# Mutating a minibinder against a Kp4 domain protein

The target is a killer toxin Kp4 domain-containing protein from the Sordariomycetes, a class of fungi, and the sequence used may be just one domain of it.

Target sequence: MRFTIFTTTLLAGLASADRFDCAGSGMCGSAINFVWDCDIAVSAVLIRNNDYNYGAAGSGKHDSAQRGRCKIFIAGPQDCIRTGNQMWNNYQEIRRHGCARCGSKHWGMDNTCRTTVNYVS

Starting minibinder of 70 residues: LGLRDLGRMSPDQLRRFYEQVKRSGDPDYYRAFLNQLADEAEAPSARELYERYLRNDPEARAAMERLARR

Here is the predicted structure of the unmutated complex.
Amino acid sequence: MRFTIFTTTLLAGLASADRFDCAGSGMCGSAINFVWDCDIAVSAVLIRNNDYNYGAAGSGKHDSAQRGRCKIFIAGPQDCIRTGNQMWNNYQEIRRHGCARCGSKHWGMDNTCRTTVNYVS
Amino acid sequence: LGLRDLGRMSPDQLRRFYEQVKRSGDPDYYRAFLNQLADEAEAPSARELYERYLRNDPEARAAMERLARR
């Protein structure tokens, strides 16, 4: 029987202090095929090796993964860095939080870093 | 049901989804499908699809190997 990690003693909710929001471009709600493109960007375009890093502007790491108008990326100070596998996990968490289209997981010291899925022109 | 739901699909649903992905002719969509299927490898329907249709597909094998190197 698969009992989710999601128990009544939800350590994730207490320990994380991570914040989610479902904010994004005004086009997030209307873009055709957006969520399909997001799923493809995350599942096919992200490089999910634990030694392949993405990061915020100025980090010197890889920028993002994108398909069509959907982009997943890191924002915040230049030390905001995650592996592609961590970004994949962040995307799943954003969806489990209830963000159907665009959204972010905020992490790091004082939640200054974020992994964001958003519409890009 | 979509790419994030493969492990919850019945065998017939998963087979039909696989055929839709193939018909698309989209290599990124096919790669996304294979990577998601590898993430769902414990699901009985995913195992059955792999054994029946994908065991000789080098790209499907590569997806499983990439996930295992984690």

The site on the target was mostly helical. One stretch carried W36, D39, I40, S43 and A44, and another carried N85, W88, Q92, R95 and R96, while a loop supplied R48 and a strand R67. Nothing here was measured, and every structure and effect on binding is a prediction. Each mutant was made from, and compared with, the best design so far, called the reference.

## The binder's third helix

The sequence containing S45A was predicted to bind the target more tightly, and became the reference. Neither serine nor alanine made steady contact with the target from this position, so the contacts did not explain the gain. Alanine favors helices and may have steadied the binder's fold.

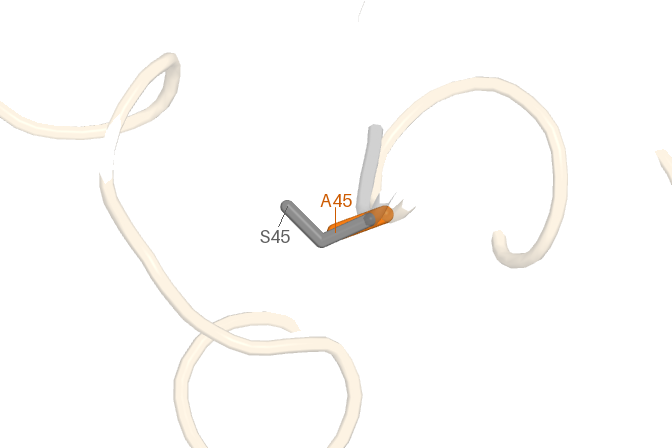
Binder mutation S45A, with no target residue near enough to draw; close-ups show old side chains in gray, new ones in orange and target residues in blue. Each close-up shows one of several predicted models, with close polar atoms joined by dashes; the text goes by what most predictions agree on, which may be fewer bonds.

## Along the target helix from W36 to A44

It seemed that F17V, A32F and N35Q together left predicted affinity far lower. Binder F17, in the first helix, had rested on target W36. In the binder's second helix, A32 had fitted against target I40, S43 and A44, and N35 had hydrogen-bonded to the S43 backbone. The mutant could not be placed reliably. Phenylalanine may have been too large for the alanine's space, though no mutation was isolated.

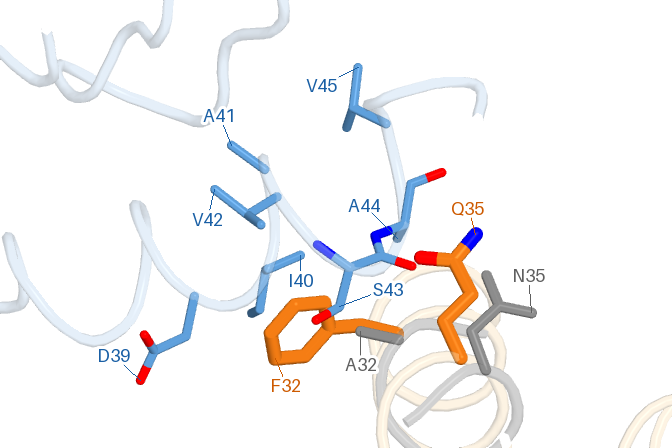
Binder mutations A32F and N35Q beside target I40, S43 and A44.

The variant with R4G, Y29L and N35D was modelled as a far weaker binder than the reference. Binder R4, in the N-terminal loop, had formed a salt bridge with target D39, while binder Y29 had covered target W36 and I40. Glycine removed the charge, leucine the aromatic ring, and aspartate the amide with which N35 could donate its hydrogen bond. No dependable pose emerged, and any of these losses could have mattered.

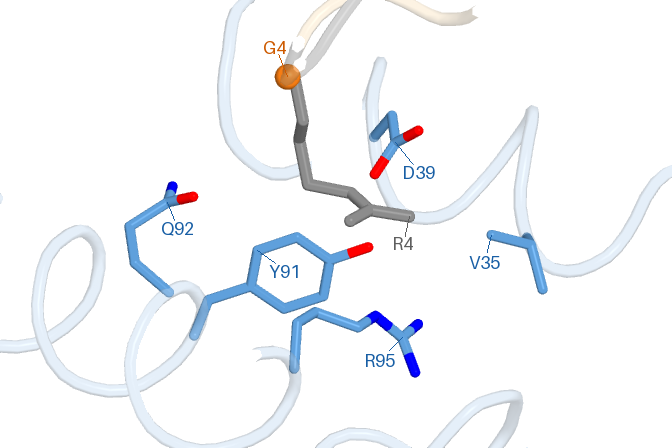
Binder mutation R4G near target D39 and R95.

With R4A, A32P and D39G in place, predicted binding fell steeply, and the binder's placement became uncertain. The mutations removed the side chains that had linked binder R4 to target D39, and binder D39 to target R48 and W88. Proline and glycine also tend to destabilize helices, so the second helix itself may have suffered.

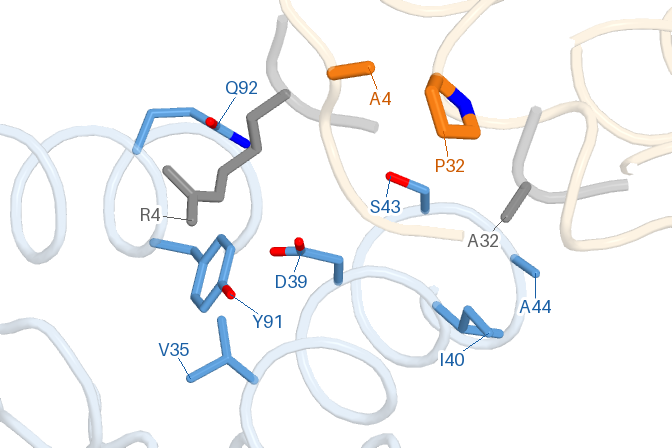
Binder mutations R4A and A32P with target D39, I40, S43 and A44.

## Around target R48 and W88

The sequence containing R69S and R70E was computed to bind more loosely. Both C-terminal arginines had made backbone hydrogen bonds with target N50, and R70 had lain against target N85 and the like-charged R48. Glutamate would seem a better neighbor for R48, but the mutant gave no trustworthy complex, and the contacts left the loss unexplained.

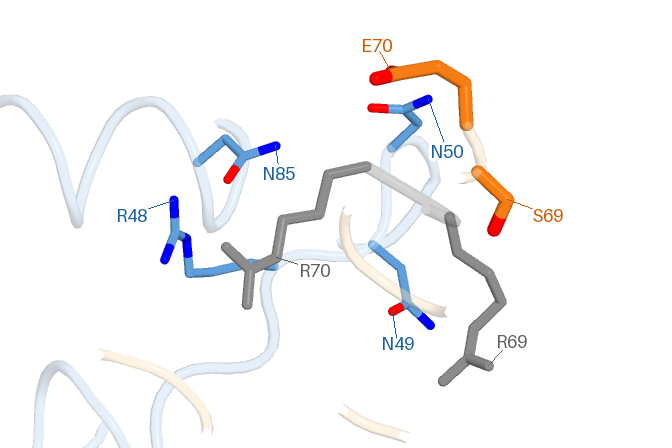
Binder mutations R69S and R70E near target R48, N50 and N85.

Q36R appeared to leave predicted affinity higher, and was carried forward. In the binder's second helix, glutamine had hydrogen-bonded to target S43. Arginine instead lay against both S43 and target W88, and binder L3 gained contact with target I40. Arginine's long chain and flat, charged end suit a tryptophan ring, which may account for the gain.

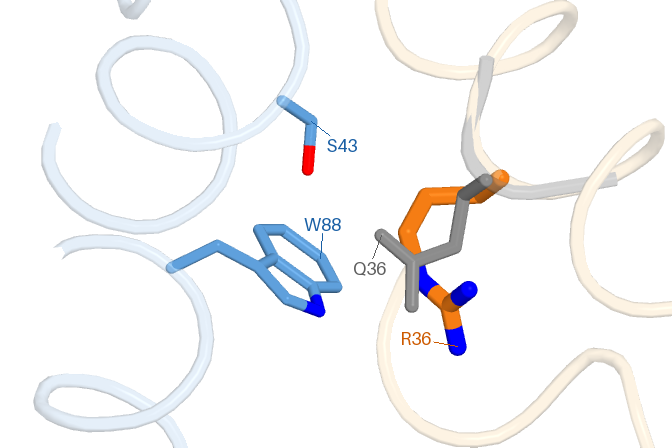
Binder mutation Q36R beside target S43 and W88.

## The binder's N-terminal loop

The R4Y variant was predicted to be a much weaker binder than the reference. Arginine had paired with target D39, despite lying near the positive target R95. Tyrosine could not keep that salt bridge, and in this background no convincing arrangement replaced it.

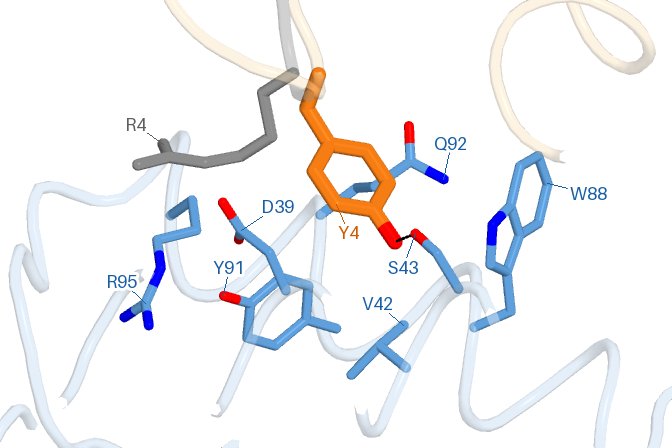
Binder mutation R4Y among target D39, W88, Y91, Q92 and R95.

With L3S, R4L and D39T in place, computed binding dropped sharply. Binder L3 had nestled against target D39 and I40, and serine offered less nonpolar surface. The other mutations removed the charges that had paired with target D39 and R48. The pose was uncertain, and the effects could not be separated.

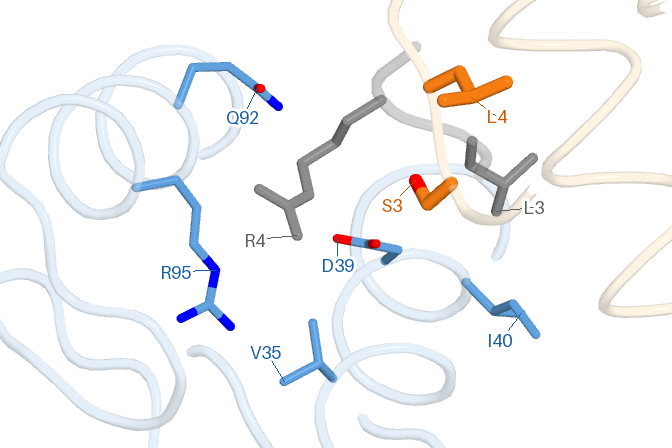
Binder mutations L3S and R4L near target D39, I40 and R95.

## The middle of the binder's second helix

The sequence containing A32P alone was predicted to bind far more loosely. Alanine had sat against target I40 and S43, whereas the mutant found no clear position. Proline lacks the backbone NH needed for helical hydrogen bonding, and probably distorted the helix where it met the target.

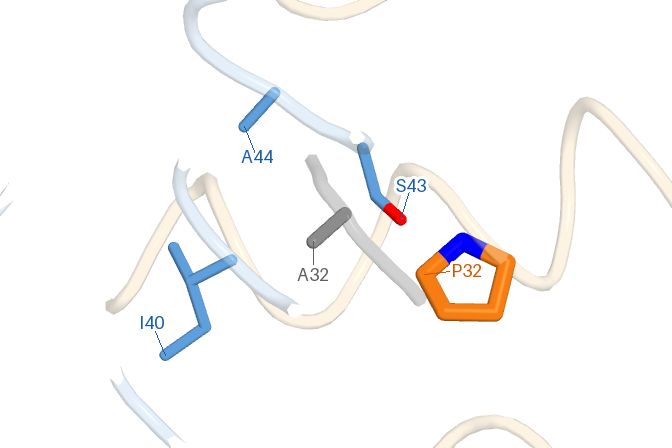
Binder mutation A32P facing target I40, S43 and A44.

It seemed that R31F left modelled affinity far lower. Binder R31 had touched target A44 and hydrogen-bonded to its backbone. A phenylalanine side chain cannot make that bond, which may be why the mutant had no reliable pose.

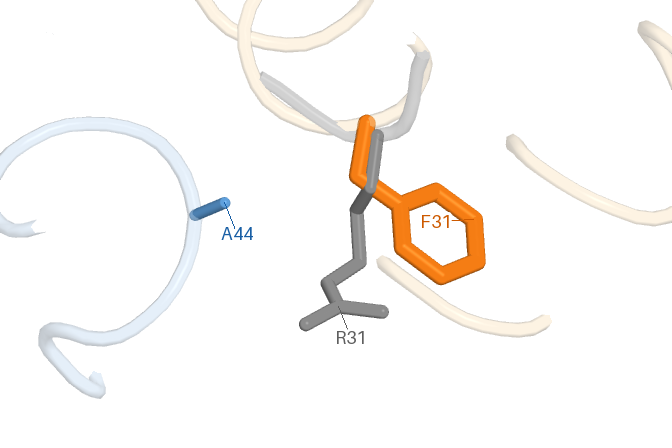
Binder mutation R31F beside target A44.

## The binder's outer helices and the patch by target S43 and W88

The R66A variant was computed to be a far weaker binder than the reference, with no well-defined placement. Binder R66, in the fourth helix, had made no lasting target contact, so the interface offered no explanation. An indirect effect on the fold was possible.

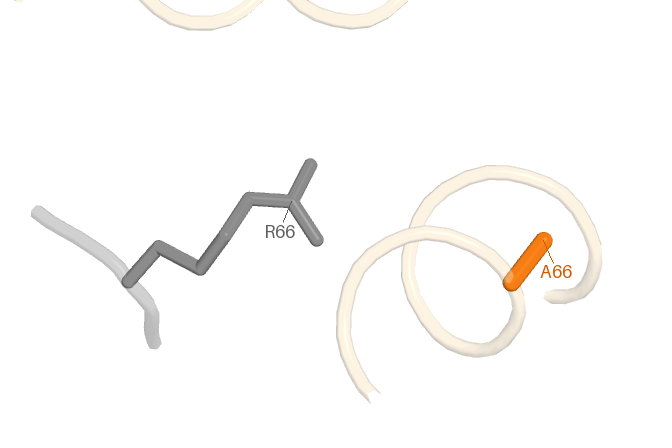
Binder mutation R66A, with no target residue near enough to draw.

With R4Y and R66A both in place, predicted binding fell far below that of the reference, although a pose did emerge. Binder Y4 gave up the salt bridge, lay against target D39, W88, Y91 and Q92, and hydrogen-bonded to target S43, while A66 stayed out of contact. Binder S24 and D26 engaged target W36. However, binder L3 left target I40, binder R31 left target A44, and binder R8 approached the like-charged target R96. New contacts alone did not make a better design.

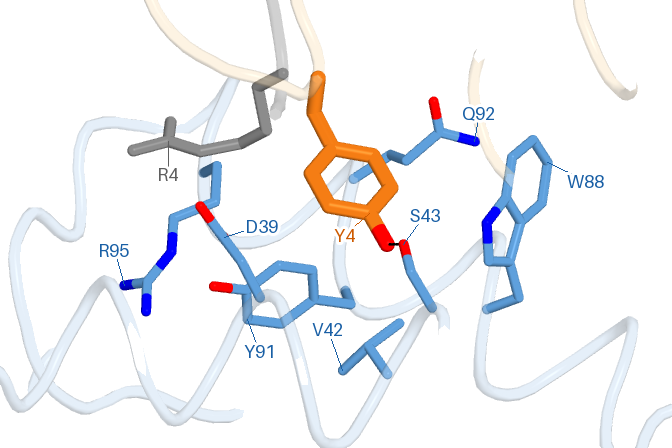
Binder mutation R4Y with target D39, S43, W88, Y91 and Q92.

The sequence containing Q20R and R36Q was modelled as binding much more loosely. Binder Q20, in the first helix, had only grazed target W36, and arginine made no steady contact there. Restoring binder Q36 recovered the hydrogen bond to target S43 but gave up the packing on W88. Binder L3 also lost target I40, while binder R69 regained its bond to target N50. Undoing Q36R plausibly contributed, although Q20R may have shared the cost.

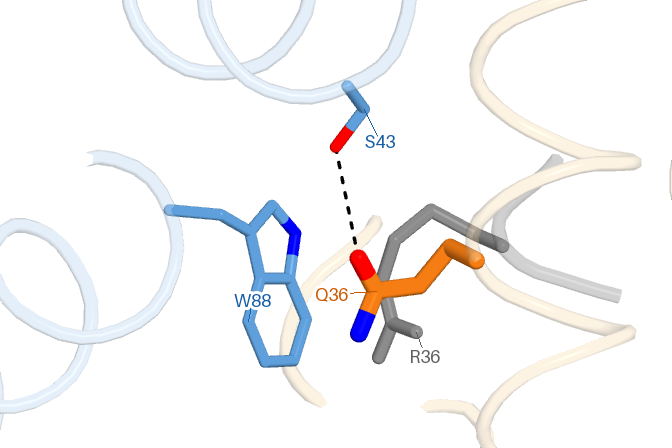
Binder mutation R36Q beside target S43 and W88.

Together, R4Y, R36Q and R66A appeared to leave predicted affinity far higher, and this mutant became the reference. Binder Y4 traded the salt bridge for a hydrogen bond to target S43 and packing on Y91 and Q92. Binder Q36 touched and hydrogen-bonded to target W88, and A66 remained away from the interface. Binder S24 and D26 engaged target W36, binder D28 replaced L3 against target I40, and binder R31 left target A44.

This mutant differed from the R4Y and R66A pair only at binder position 36, so glutamine was decisive in that background. Y4 and R36 had both contacted target S43 and W88, and the smaller glutamine may have eased competition for that space. Mutations that had each appeared in losing mutants could thus succeed together.

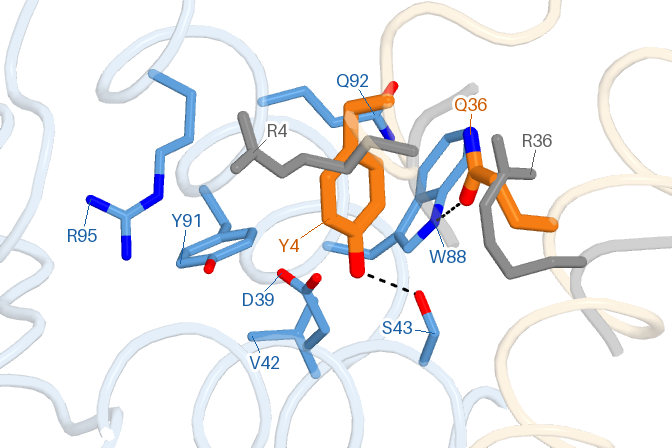
Binder mutations R4Y and R36Q among target S43, W88, Y91 and Q92.

The Q36F variant was predicted to be a far weaker binder than the new reference. Phenylalanine spread over target S43, W88, Y91 and Q92, but the hydrogen bond to W88 disappeared and binder A32 lost contact with S43. The ring may have crowded the patch used by binder Y4 while offering its polar groups no partner.

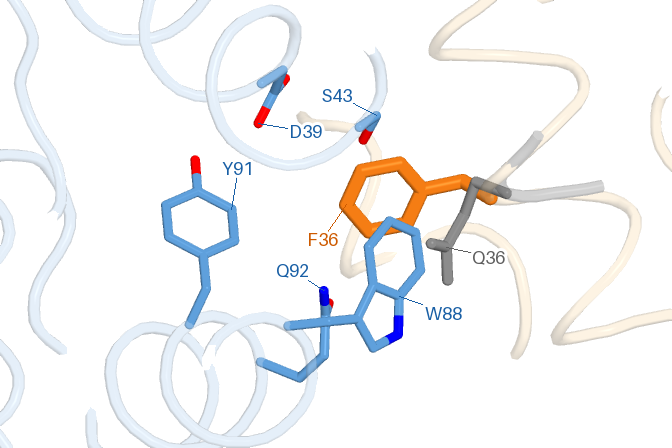
Binder mutation Q36F with target S43, W88, Y91 and Q92.

With Y4H, S24M and A32H in place, expected binding fell steeply, and no credible pose remained. Histidine lacked the hydroxyl and reach of binder Y4, which had bonded to target S43. The other mutations enlarged small binder residues, S24 against target W36 and A32 against target S43. Crowding was plausible, but could not be assigned to one change.

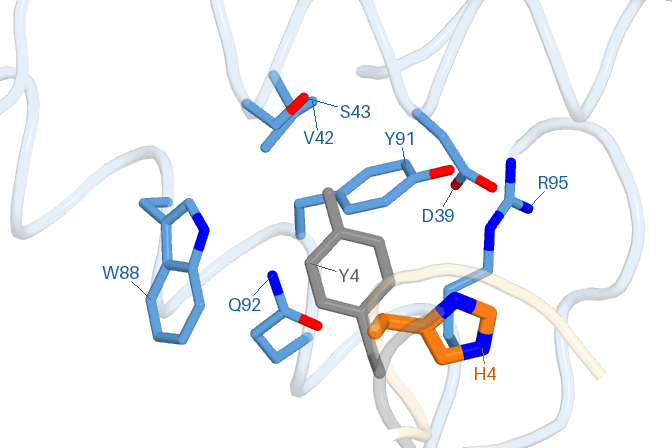
Binder mutation Y4H near target S43, Y91 and Q92.

The sequence containing D5L and Q20R was predicted to bind more tightly, and both mutations were kept. Binder position 5, in the N-terminal loop, had no steady target contact before or after, and position 20 lost its faint touch on target W36. Elsewhere, binder L3 gained a backbone hydrogen bond with target D39, while binder Q36 lost its bond to target W88. The benefit was probably indirect, and neither mutation could be credited alone.

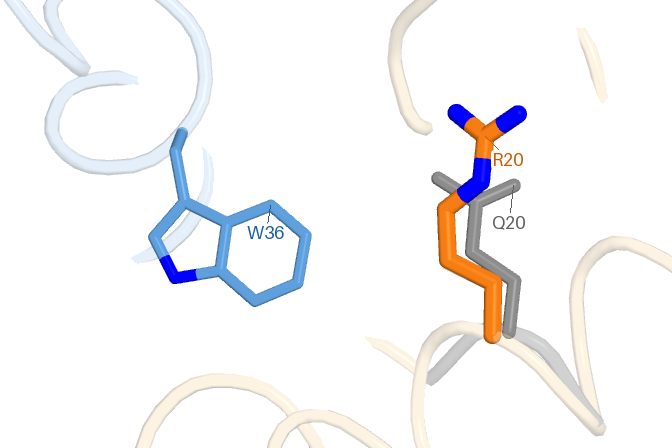
Binder mutation Q20R near target W36.

It seemed that Q36F with E42D left computed affinity far lower. In the reference, binder Q36 had hydrogen-bonded to target S43 and Q92. Phenylalanine could only pack, against target V42, W88, Y91 and Q92. Binder A32 again lost target S43, and binder R70 moved off target R48. Binder loop position 42 made no steady contact in either form, so Q36F, already harmful alone, was the likelier cause.

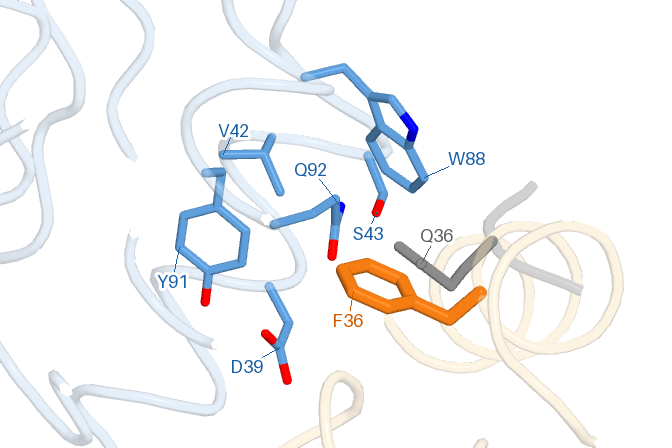
Binder mutation Q36F among target V42, W88, Y91 and Q92.

## The whole interface

The best design carried R4Y, D5L, Q20R, S45A and R66A, with position 36 back at its original glutamine. It was predicted to bind far better than the starting design, through a confidently modelled interface.

Final sequence: LGLYLLGRMSPDQLRRFYERVKRSGDPDYYRAFLNQLADEAEAPAARELYERYLRNDPEARAAMEALARR

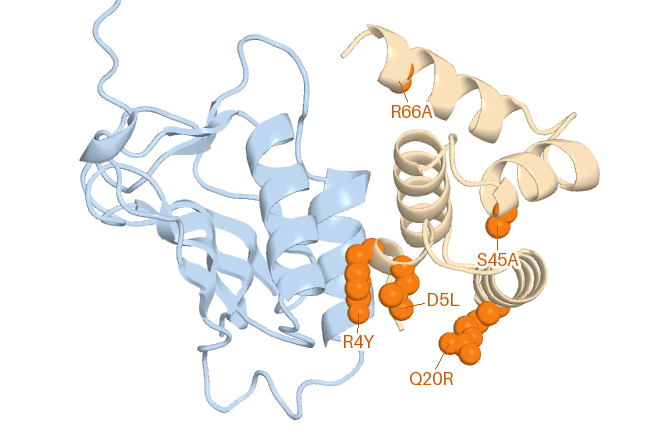
The final complex, with the target in pale blue, the binder in pale orange and side chains that differ from the start as orange spheres.

The predictions favored an interface carried by the binder's second helix. Its aromatic Y29 covered target W36 and I40 and hydrogen-bonded to target D39, its small A32 fitted against target S43, and its N35 amide bonded to the S43 backbone. Binder Q36 lay on target W88 while bonding to target S43 and Q92. Acidic side chains met the surrounding arginines, with binder D28, D39 and E40 pairing with target R67, R48 and R96, respectively.

Outside that helix, the small polar S24 and D26 of the binder met target W36, binder L3 met target D39, and binder Y4 finally rested on target R95. Tyrosine was favored only in company with Q36 and A66, whereas arginine was preferred at position 36 while R4 remained, so these positions are best judged together.

The predictions disfavored proline at binder position 32, and phenylalanine at 31 or 36 in the backgrounds tested. Bulky residues at 32, and replacement of binder Y29, N35 or D39, also looked unfavorable, although that evidence came only from combined mutations.